# Antibody substitutions at a helix and loop of a bacterial RNA-binding protein

The site on this bacterial RNA-binding protein poses a mixed chemical problem. Acidic and basic side chains lie close together, nonpolar groups are scattered along helices, and a glycine-containing loop presents bare backbone. A binder has to cover this surface while compensating for the water it strips from the polar groups.

Target sequence: MKHFTLESNMRASIGGAFYPSGYSMVMFPSADDADRIGHRLIENGVSGDEVYLIDAETVLREISPTVSDSDNPLPSAGTDAATVRAYTKLAREGHTGLLVKTKDEAAANQMMELVRTVPYSIAQRYRTLVIEDL

Starting antibody Fv: VH: QITLKESGPTLVKPTQTLTLTCTFSGFSPVFDEWDDSWIRQPPGKALEWLALIDKDGDKYNNPSLKSRLTVTKDTSKNQVVLTMTNMDPVDTATYYCARSVDKFVFLYWGQGTLVTVSS VL: DIQMTQSPSSLSTSVGDRVTITCRASQGIGNDLAWYQQKPGKAPKLLIYEADYLRSGVASRFSGSGSGTDFTFTISSLQPEDVATYFCQQNDDDEFTFGQGTKLEIK

The two are predicted to dock like this:
Amino acid sequence: MKHFTLESNMRASIGGAFYPSGYSMVMFPSADDADRIGHRLIENGVSGDEVYLIDAETVLREISPTVSDSDNPLPSAGTDAATVRAYTKLAREGHTGLLVKTKDEAAANQMMELVRTVPYSIAQRYRTLVIEDL
Amino acid sequence: QITLKESGPTLVKPTQTLTLTCTFSGFSPVFDEWDDSWIRQPPGKALEWLALIDKDGDKYNNPSLKSRLTVTKDTSKNQVVLTMTNMDPVDTATYYCARSVDKFVFLYWGQGTLVTVSS
Amino acid sequence: DIQMTQSPSSLSTSVGDRVTITCRASQGIGNDLAWYQQKPGKAPKLLIYEADYLRSGVASRFSGSGSGTDFTFTISSLQPEDVATYFCQQNDDDEFTFGQGTKLEIK
């Protein structure tokens, strides 16, 4: 699995919110479960370069700042901003992220077959113009 | 069911060229980032990695054997082929194919095929 | 290239005993080490990778530890089905070097 670093291609063109197009994002209450699911994906043929384990501290440090809060004079708006705020809340509760490249619906569905074997809080697939709930 | 199966001759004469085929089945077509390797084990001896072809088609050979080895992949047939030239009795071994990700560890192995090199 | 040296070459012990096998790399390999089990006439089976990560479906009595050059494989309580040869393997360079193996038998 890779060490997560926010890249410019993971941000929306307008507003700059976290938007990893072509990836799916899952938040887990248990860091151990996130780690185990990531390893199972690799054991099933996903490149380790396409799986990121993102601990709660890293979510808060690198993902949360891509949107403004409601107290800012120019708060970020829209579905992508609301999604980042949901991740921020879960990270404050200690949830761990798993970001997986999912090139199509079949890849997202196979990822979810493994994800559903443990407790998870949110699972979403980022497409070019839409975030799909999984 | 996931399987890898080696096929090819079980007896070759010295100086001949060995060609082995590995056929994959039961793997999901969705996550297909596999690297494919050939590994051999002489009777009673350690495993020796021979060659790898990665998901992008780039090839890596054991330096001690590099001029003798060619590995190719045919994704339409789910096959990887090893060609090894100038066989010698010391090349008598069980030959395995195996799958890995990112040149990492060998997650899946074929059952192996014994190749005997003798006059 | 990186040489892998296992110890012992063979081991005979009793069911229920703790088994320890060591592997030494000729240079630092971080945690790029795997352990395999091979039964007679069979292909190797991956048990442990990343030095200490147990593959999905492998029994919890198997464990690994170490980093750098010195690695340890442990069976906490030997079972009859664990009779096999055990190999370490480095994957830090493009040559994938294997240890010579440790043959494990029951007294």

All structures and outcomes are computed rather than measured, with each change in binding reflecting how a structure prediction model rates that variant's interface. Binder residues are marked VH or VL, and numbering runs sequentially along each chain rather than following an antibody scheme. Each round modifies the parent sequence, the best design up to that point.

At the start, CDR-H1 spans target N44 to S47 and the helical surface around A107 and Q110. CDR-H3 meets target E43 and the loop after it, while VL lies against target H39 and E43.

## Round 1: VH W34N and D102T

If the binder takes on VH W34N and D102T, its engagement with the target will likely be impaired. The VH W34 indole covers target N44 and G45, whereas asparagine only grazes G45. VH D102 hydrogen-bonds to target S47 and the G48 backbone, and threonine exchanges those bonds for contact with I42.

The backbone hydrogen bond between VH E33 and target G45 also disappears, as does the bond from VH S28 to target Q110. A loosened CDR-H1 may explain the result, but neither substitution is isolated.

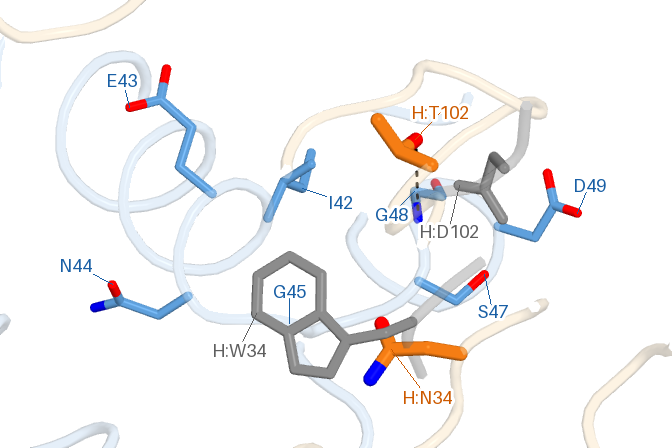
VH W34N and D102T near target I42, N44, G45 and S47, with old side chains gray, new ones orange and target residues blue. The close-ups each come from a single predicted structure, whose polar contacts are dashed; the discussion ignores those that don't recur across predictions.

## Round 2: VH W34P

The VH W34P substitution is predicted to compromise affinity severely. The model cannot place this variant on the target with confidence. Proline removes the broad ring that rests on target N44 and G45, restricts the backbone and lacks an amide hydrogen, so lost packing and a distorted CDR-H1 are both plausible causes.

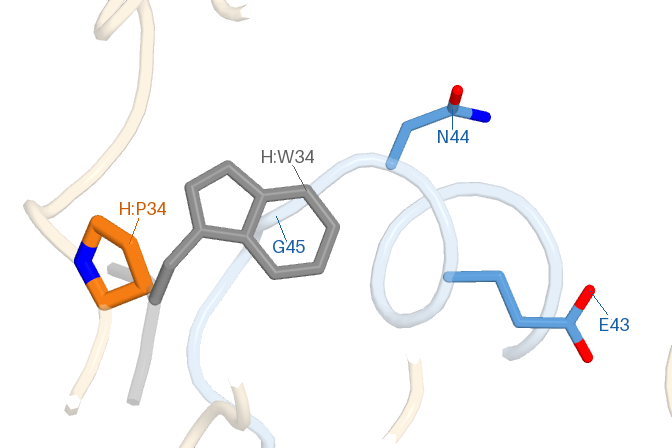
VH W34P beside target E43, N44 and G45.

## Round 3: VH E33N and W34P

From what the model says, VH E33N with W34P likely diminishes binding greatly. Asparagine removes a negative charge that sits near target E50, yet the binding geometry is again uncertain. The proline has a similar effect alone, so any electrostatic relief appears insufficient to offset it.

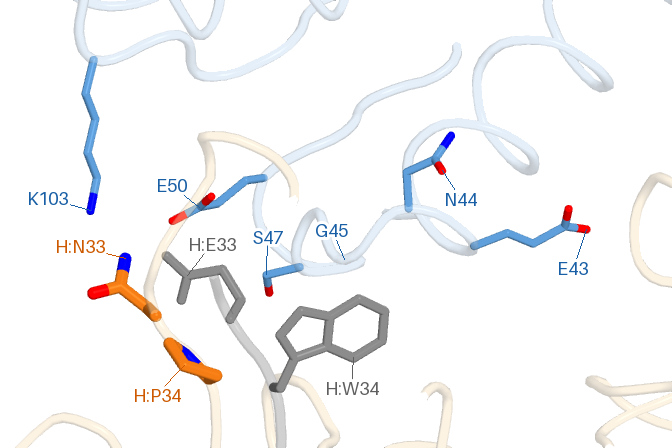
VH E33N and W34P with target N44, G45, S47 and E50.

## Round 4: VH D102F, VH Y108A and VL Y53Q

Against the parent sequence, the variant with VH D102F, VH Y108A and VL Y53Q loses heavily on predicted affinity. In the parent, VH D102 bonds to target S47 and G48, VH Y108 bonds to the target E43 backbone, and VL Y53 leans on target H39. The groups responsible all change at once, and no reliable arrangement emerges from which to apportion the loss.

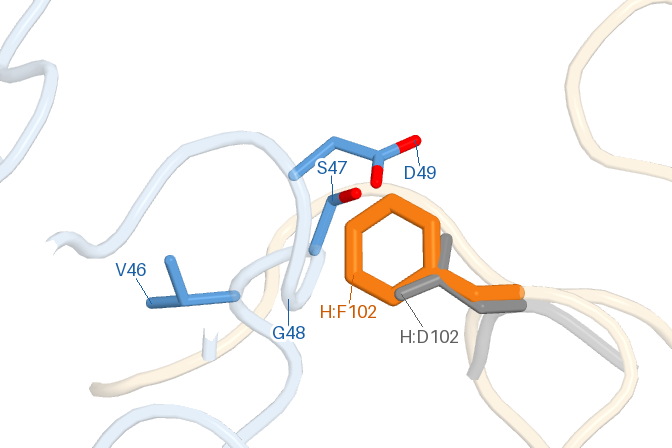
VH D102F near target S47, G48 and D49, with the variant overlaid on the parent's pose.

## Round 5: VL S56D

The VL S56D variant's engagement with the target likely intensifies. Serine at this CDR-L2 position hydrogen-bonds to target E43, while aspartate lies against target R40 and forms a salt bridge with it. That attraction apparently outweighs the cost of placing a carboxylate near E43. VL S56D enters the parent sequence.

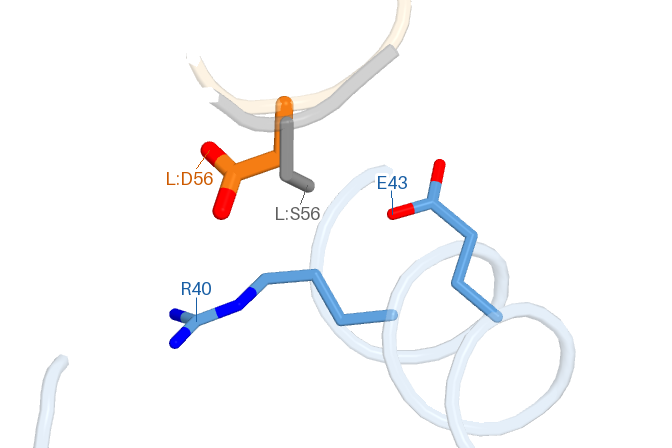
VL S56D with target R40 and E43.

## Round 6: VH D32R

If the binder takes on VH D32R, its engagement will likely be badly impaired. Both residues merely brush target G45, so their direct contacts do not explain the loss. Nearby, however, VH F31 loses contact with target L41, and VH E33 loses its backbone bond to G45. The longer, oppositely charged side chain may unsettle the way CDR-H1 presents these neighbours.

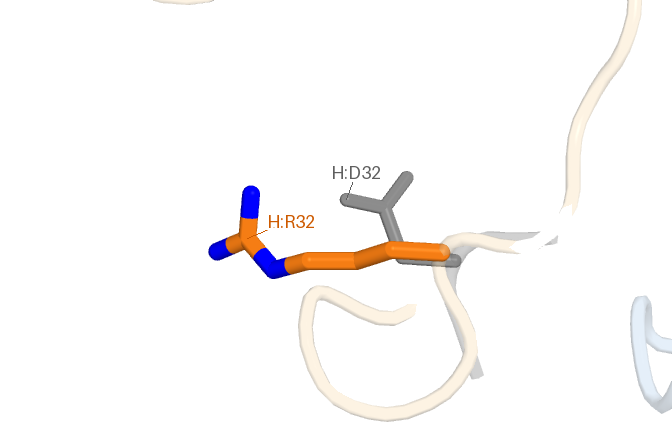
VH D32R, with no target residue near enough to draw.

## Round 7: VH E33N, W34R and D102T

Together, VH E33N, W34R and D102T compromise predicted affinity. VH N33 replaces a like-charge approach to target E50 with a hydrogen bond, but gives up the backbone pairing with G45. VH R34 bonds to the target N44 backbone in place of the indole's packing, and VH T102 finds no lasting partner.

VH D32 gains a salt bridge to target K103, and VL E50 bonds to the target M1 backbone. These new polar contacts seem not to repay what is lost along the target loop.

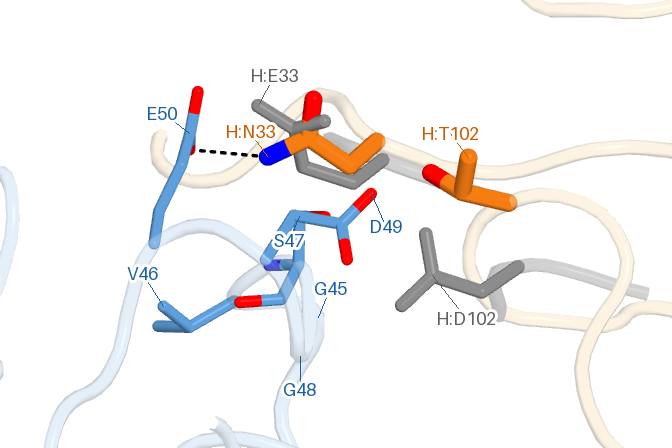
VH E33N and D102T near target G45, S47, G48 and E50.

## Round 8: VH E33Y and VL Y53L

According to the model, VH E33Y with VL Y53L likely diminishes binding sharply. One substitution puts a bulky ring where glutamate lies along target G45 to S47, and the other removes the ring against target H39. The modelled complex is too uncertain to show whether crowding or lost aromatic contact matters.

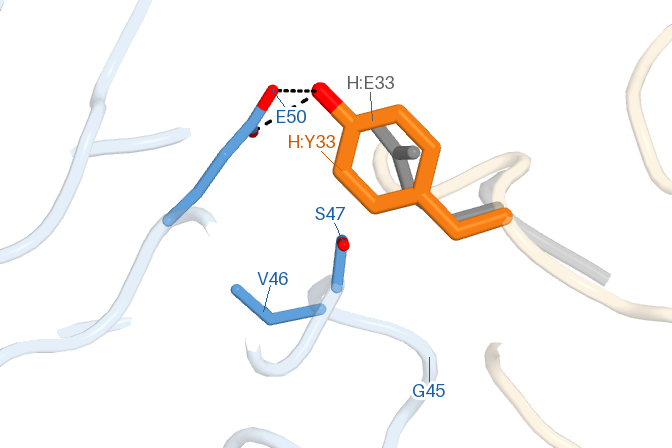
VH E33Y with target G45, V46, S47 and E50.

## Round 9: VH S28D and V30F

Compared with the parent sequence, the VH S28D and V30F variant loses on predicted affinity by a wide margin. VH D28 touches target Q110 but lacks serine's hydrogen bond to it. VH F30 keeps valine's contacts with target A106 and Q110 while losing A107. This helical surface may suit small side chains, although the two effects cannot be separated.

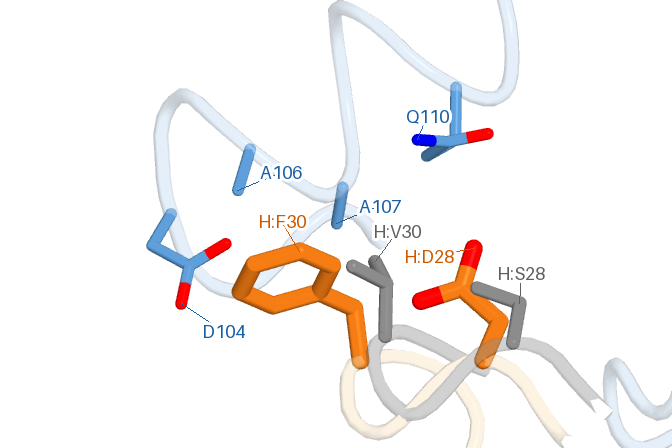
VH S28D and V30F beside target A106, A107 and Q110.

## Round 10: VH F31L and E33G

With VH F31L and E33G, engagement likely remains about steady. Leucine retains target V46 and Q110 and picks up N44, but loses the ring's contacts with L41, G45 and A107. Glycine gives up packing and sheds the charge near target E50 while preserving the backbone bond to G45, which suggests that the main chain matters most at VH position 33.

The salt bridge from VH D32 to target K103 also appears, so gains and losses may cancel. The parent sequence is unchanged.

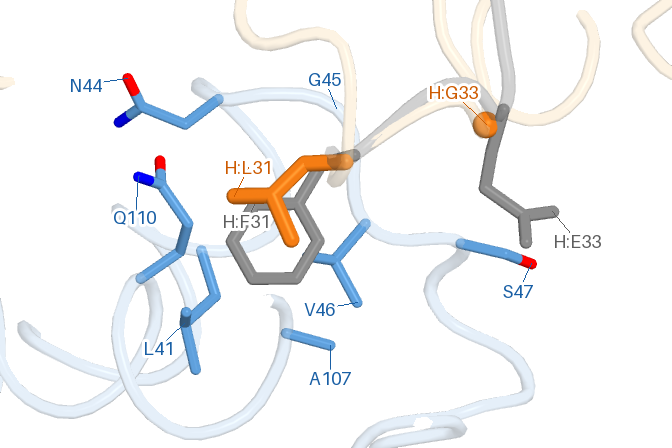
VH F31L and E33G among target L41, N44, G45, V46 and Q110.

## Round 11: VH S28K, F31S and D102S

If the binder adopts VH S28K, F31S and D102S, its engagement will likely be much weaker. VH K28 touches target Q110 without the former hydrogen bond, and VH S102 keeps a bond to target S47 but not G48. VH S31 only skims target N44, abandoning the patch around L41, V46 and A107. VH E33 also loses its backbone bond to G45. Reduced nonpolar packing is a plausible contributor, though it is not tested alone.

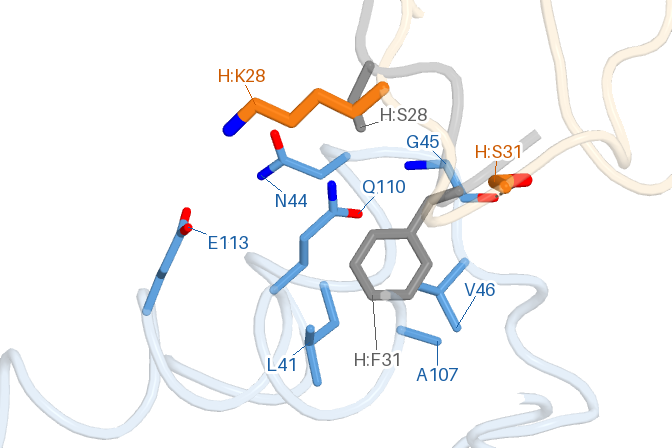
VH F31S and S28K near target L41, N44, V46, A107 and Q110.

## Round 12: VH V101T and D102Y

The VH V101T and D102Y pair boosts predicted affinity. Valine simply rests on target G45. Threonine, similar in size but bearing a hydroxyl, contacts G45 and V46, hydrogen-bonds to the I42 backbone and pairs its own backbone with that of G48. VH Y102 trades aspartate's hydrogen bonds for packing against target M1 and G48, and removes a negative charge near D49.

Elsewhere, VH F31 reaches target M111, VH E33 bonds to the target S47 backbone, and VH K55 touches S47. The target loop appears better seated, and both substitutions carry forward with shared credit.

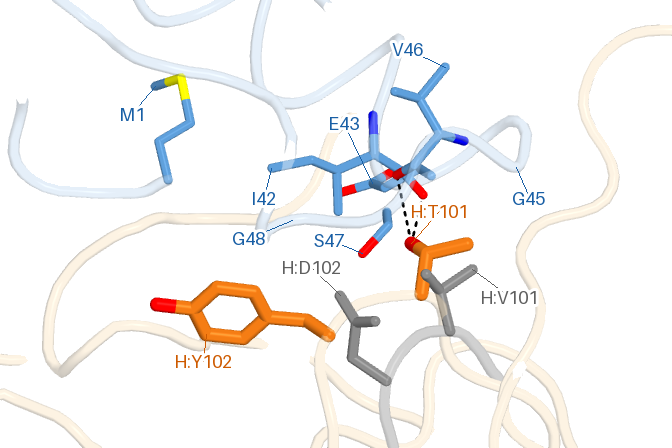
VH V101T and D102Y with target M1, I42, G45, V46 and G48.

## Round 13: VH Y102I, VL D56S and VL F96A

The model indicates that VH Y102I, VL D56S and VL F96A together likely enhance binding. Isoleucine shifts the packing from target M1 and G48 to I42, a natural aliphatic partner. Restoring VL S56 exchanges the salt bridge to target R40 for side-chain and backbone hydrogen bonds to E43. VL position 96 has no persistent target contact before or after, so contacts cannot explain any part it plays.

VH D32 gains the salt bridge to target K103, while VL R55 loses one to E43 and VL E50 loses its packing against H39. All three substitutions enter the parent sequence, their separate effects unresolved.

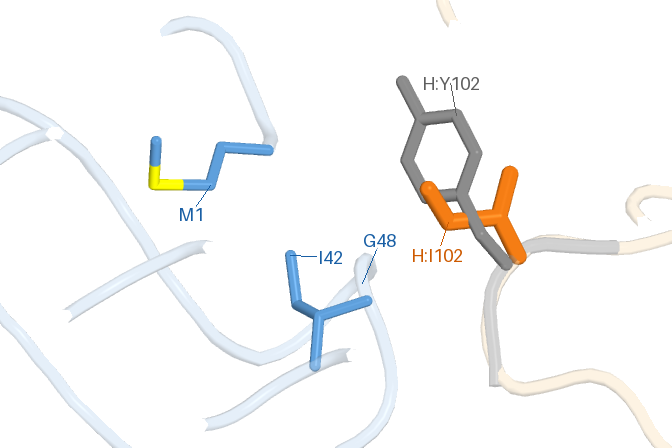
VH Y102I beside target M1, I42 and G48.

## Round 14: VH F31M and T101M

Against the parent sequence, the VH F31M and T101M variant falls far behind on predicted affinity. Flexible methionines replace both the ring that contacts target L41, V46 and M111 and the compact threonine bonded to the target I42 and G48 backbones. A poorer fit is a reasonable inference, but the model gives no dependable placement to confirm it.

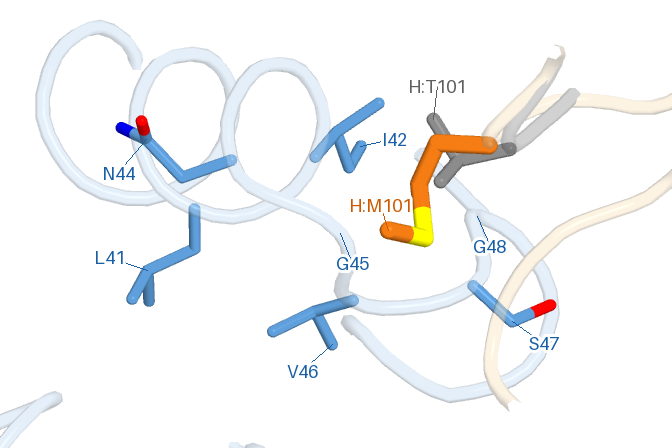
VH T101M near target I42, G45, V46 and G48, with the variant overlaid on the parent's pose.

## The resulting design

The best design comes from round 13. It differs from the start by VH V101T, VH D102I and VL F96A, with VL position 56 back at serine. Its interface is modelled with confidence, and its predicted binding is far better than the start's.

Final sequence: VH: QITLKESGPTLVKPTQTLTLTCTFSGFSPVFDEWDDSWIRQPPGKALEWLALIDKDGDKYNNPSLKSRLTVTKDTSKNQVVLTMTNMDPVDTATYYCARSTIKFVFLYWGQGTLVTVSS VL: DIQMTQSPSSLSTSVGDRVTITCRASQGIGNDLAWYQQKPGKAPKLLIYEADYLRSGVASRFSGSGSGTDFTFTISSLQPEDVATYFCQQNDDDEATFGQGTKLEIK

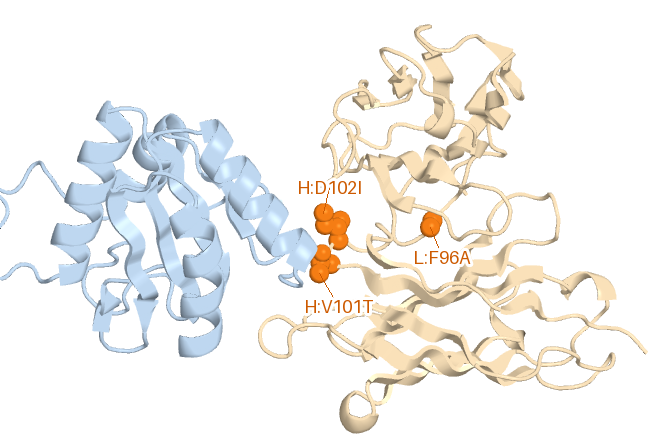
The whole final complex, with the target pale blue, the binder pale orange and side chains that differ from the start as orange spheres.

## What this target wants from a binder

The predictions favor a binder that pairs with the target's backbone and packs closely around it. VH position 33 should keep its main-chain bond to target G45, with a large nonpolar residue at VH 31 and tryptophan at VH 34 on either side. In CDR-H3, the favored combination is a compact hydrogen-bonding threonine at VH 101 and an aliphatic isoleucine at VH 102, both meeting target I42.

Around this core, the best design keeps small VH S28 and V30 against target Q110, acidic VH D32 by target K103, and aromatic VL Y53 on target H39. VH Y108, VL Y49 and VL S56 hydrogen-bond to target E43, although aspartate at VL 56 is also favored in an earlier parent, where it pairs with target R40.

The clearest things to avoid are proline at VH 34 and arginine at VH 32. Combined substitutions also argue, less directly, against a small polar residue at VH 31, bulk at VH 30 or 101, and new polar contacts gained at the expense of the backbone pairing with target G45.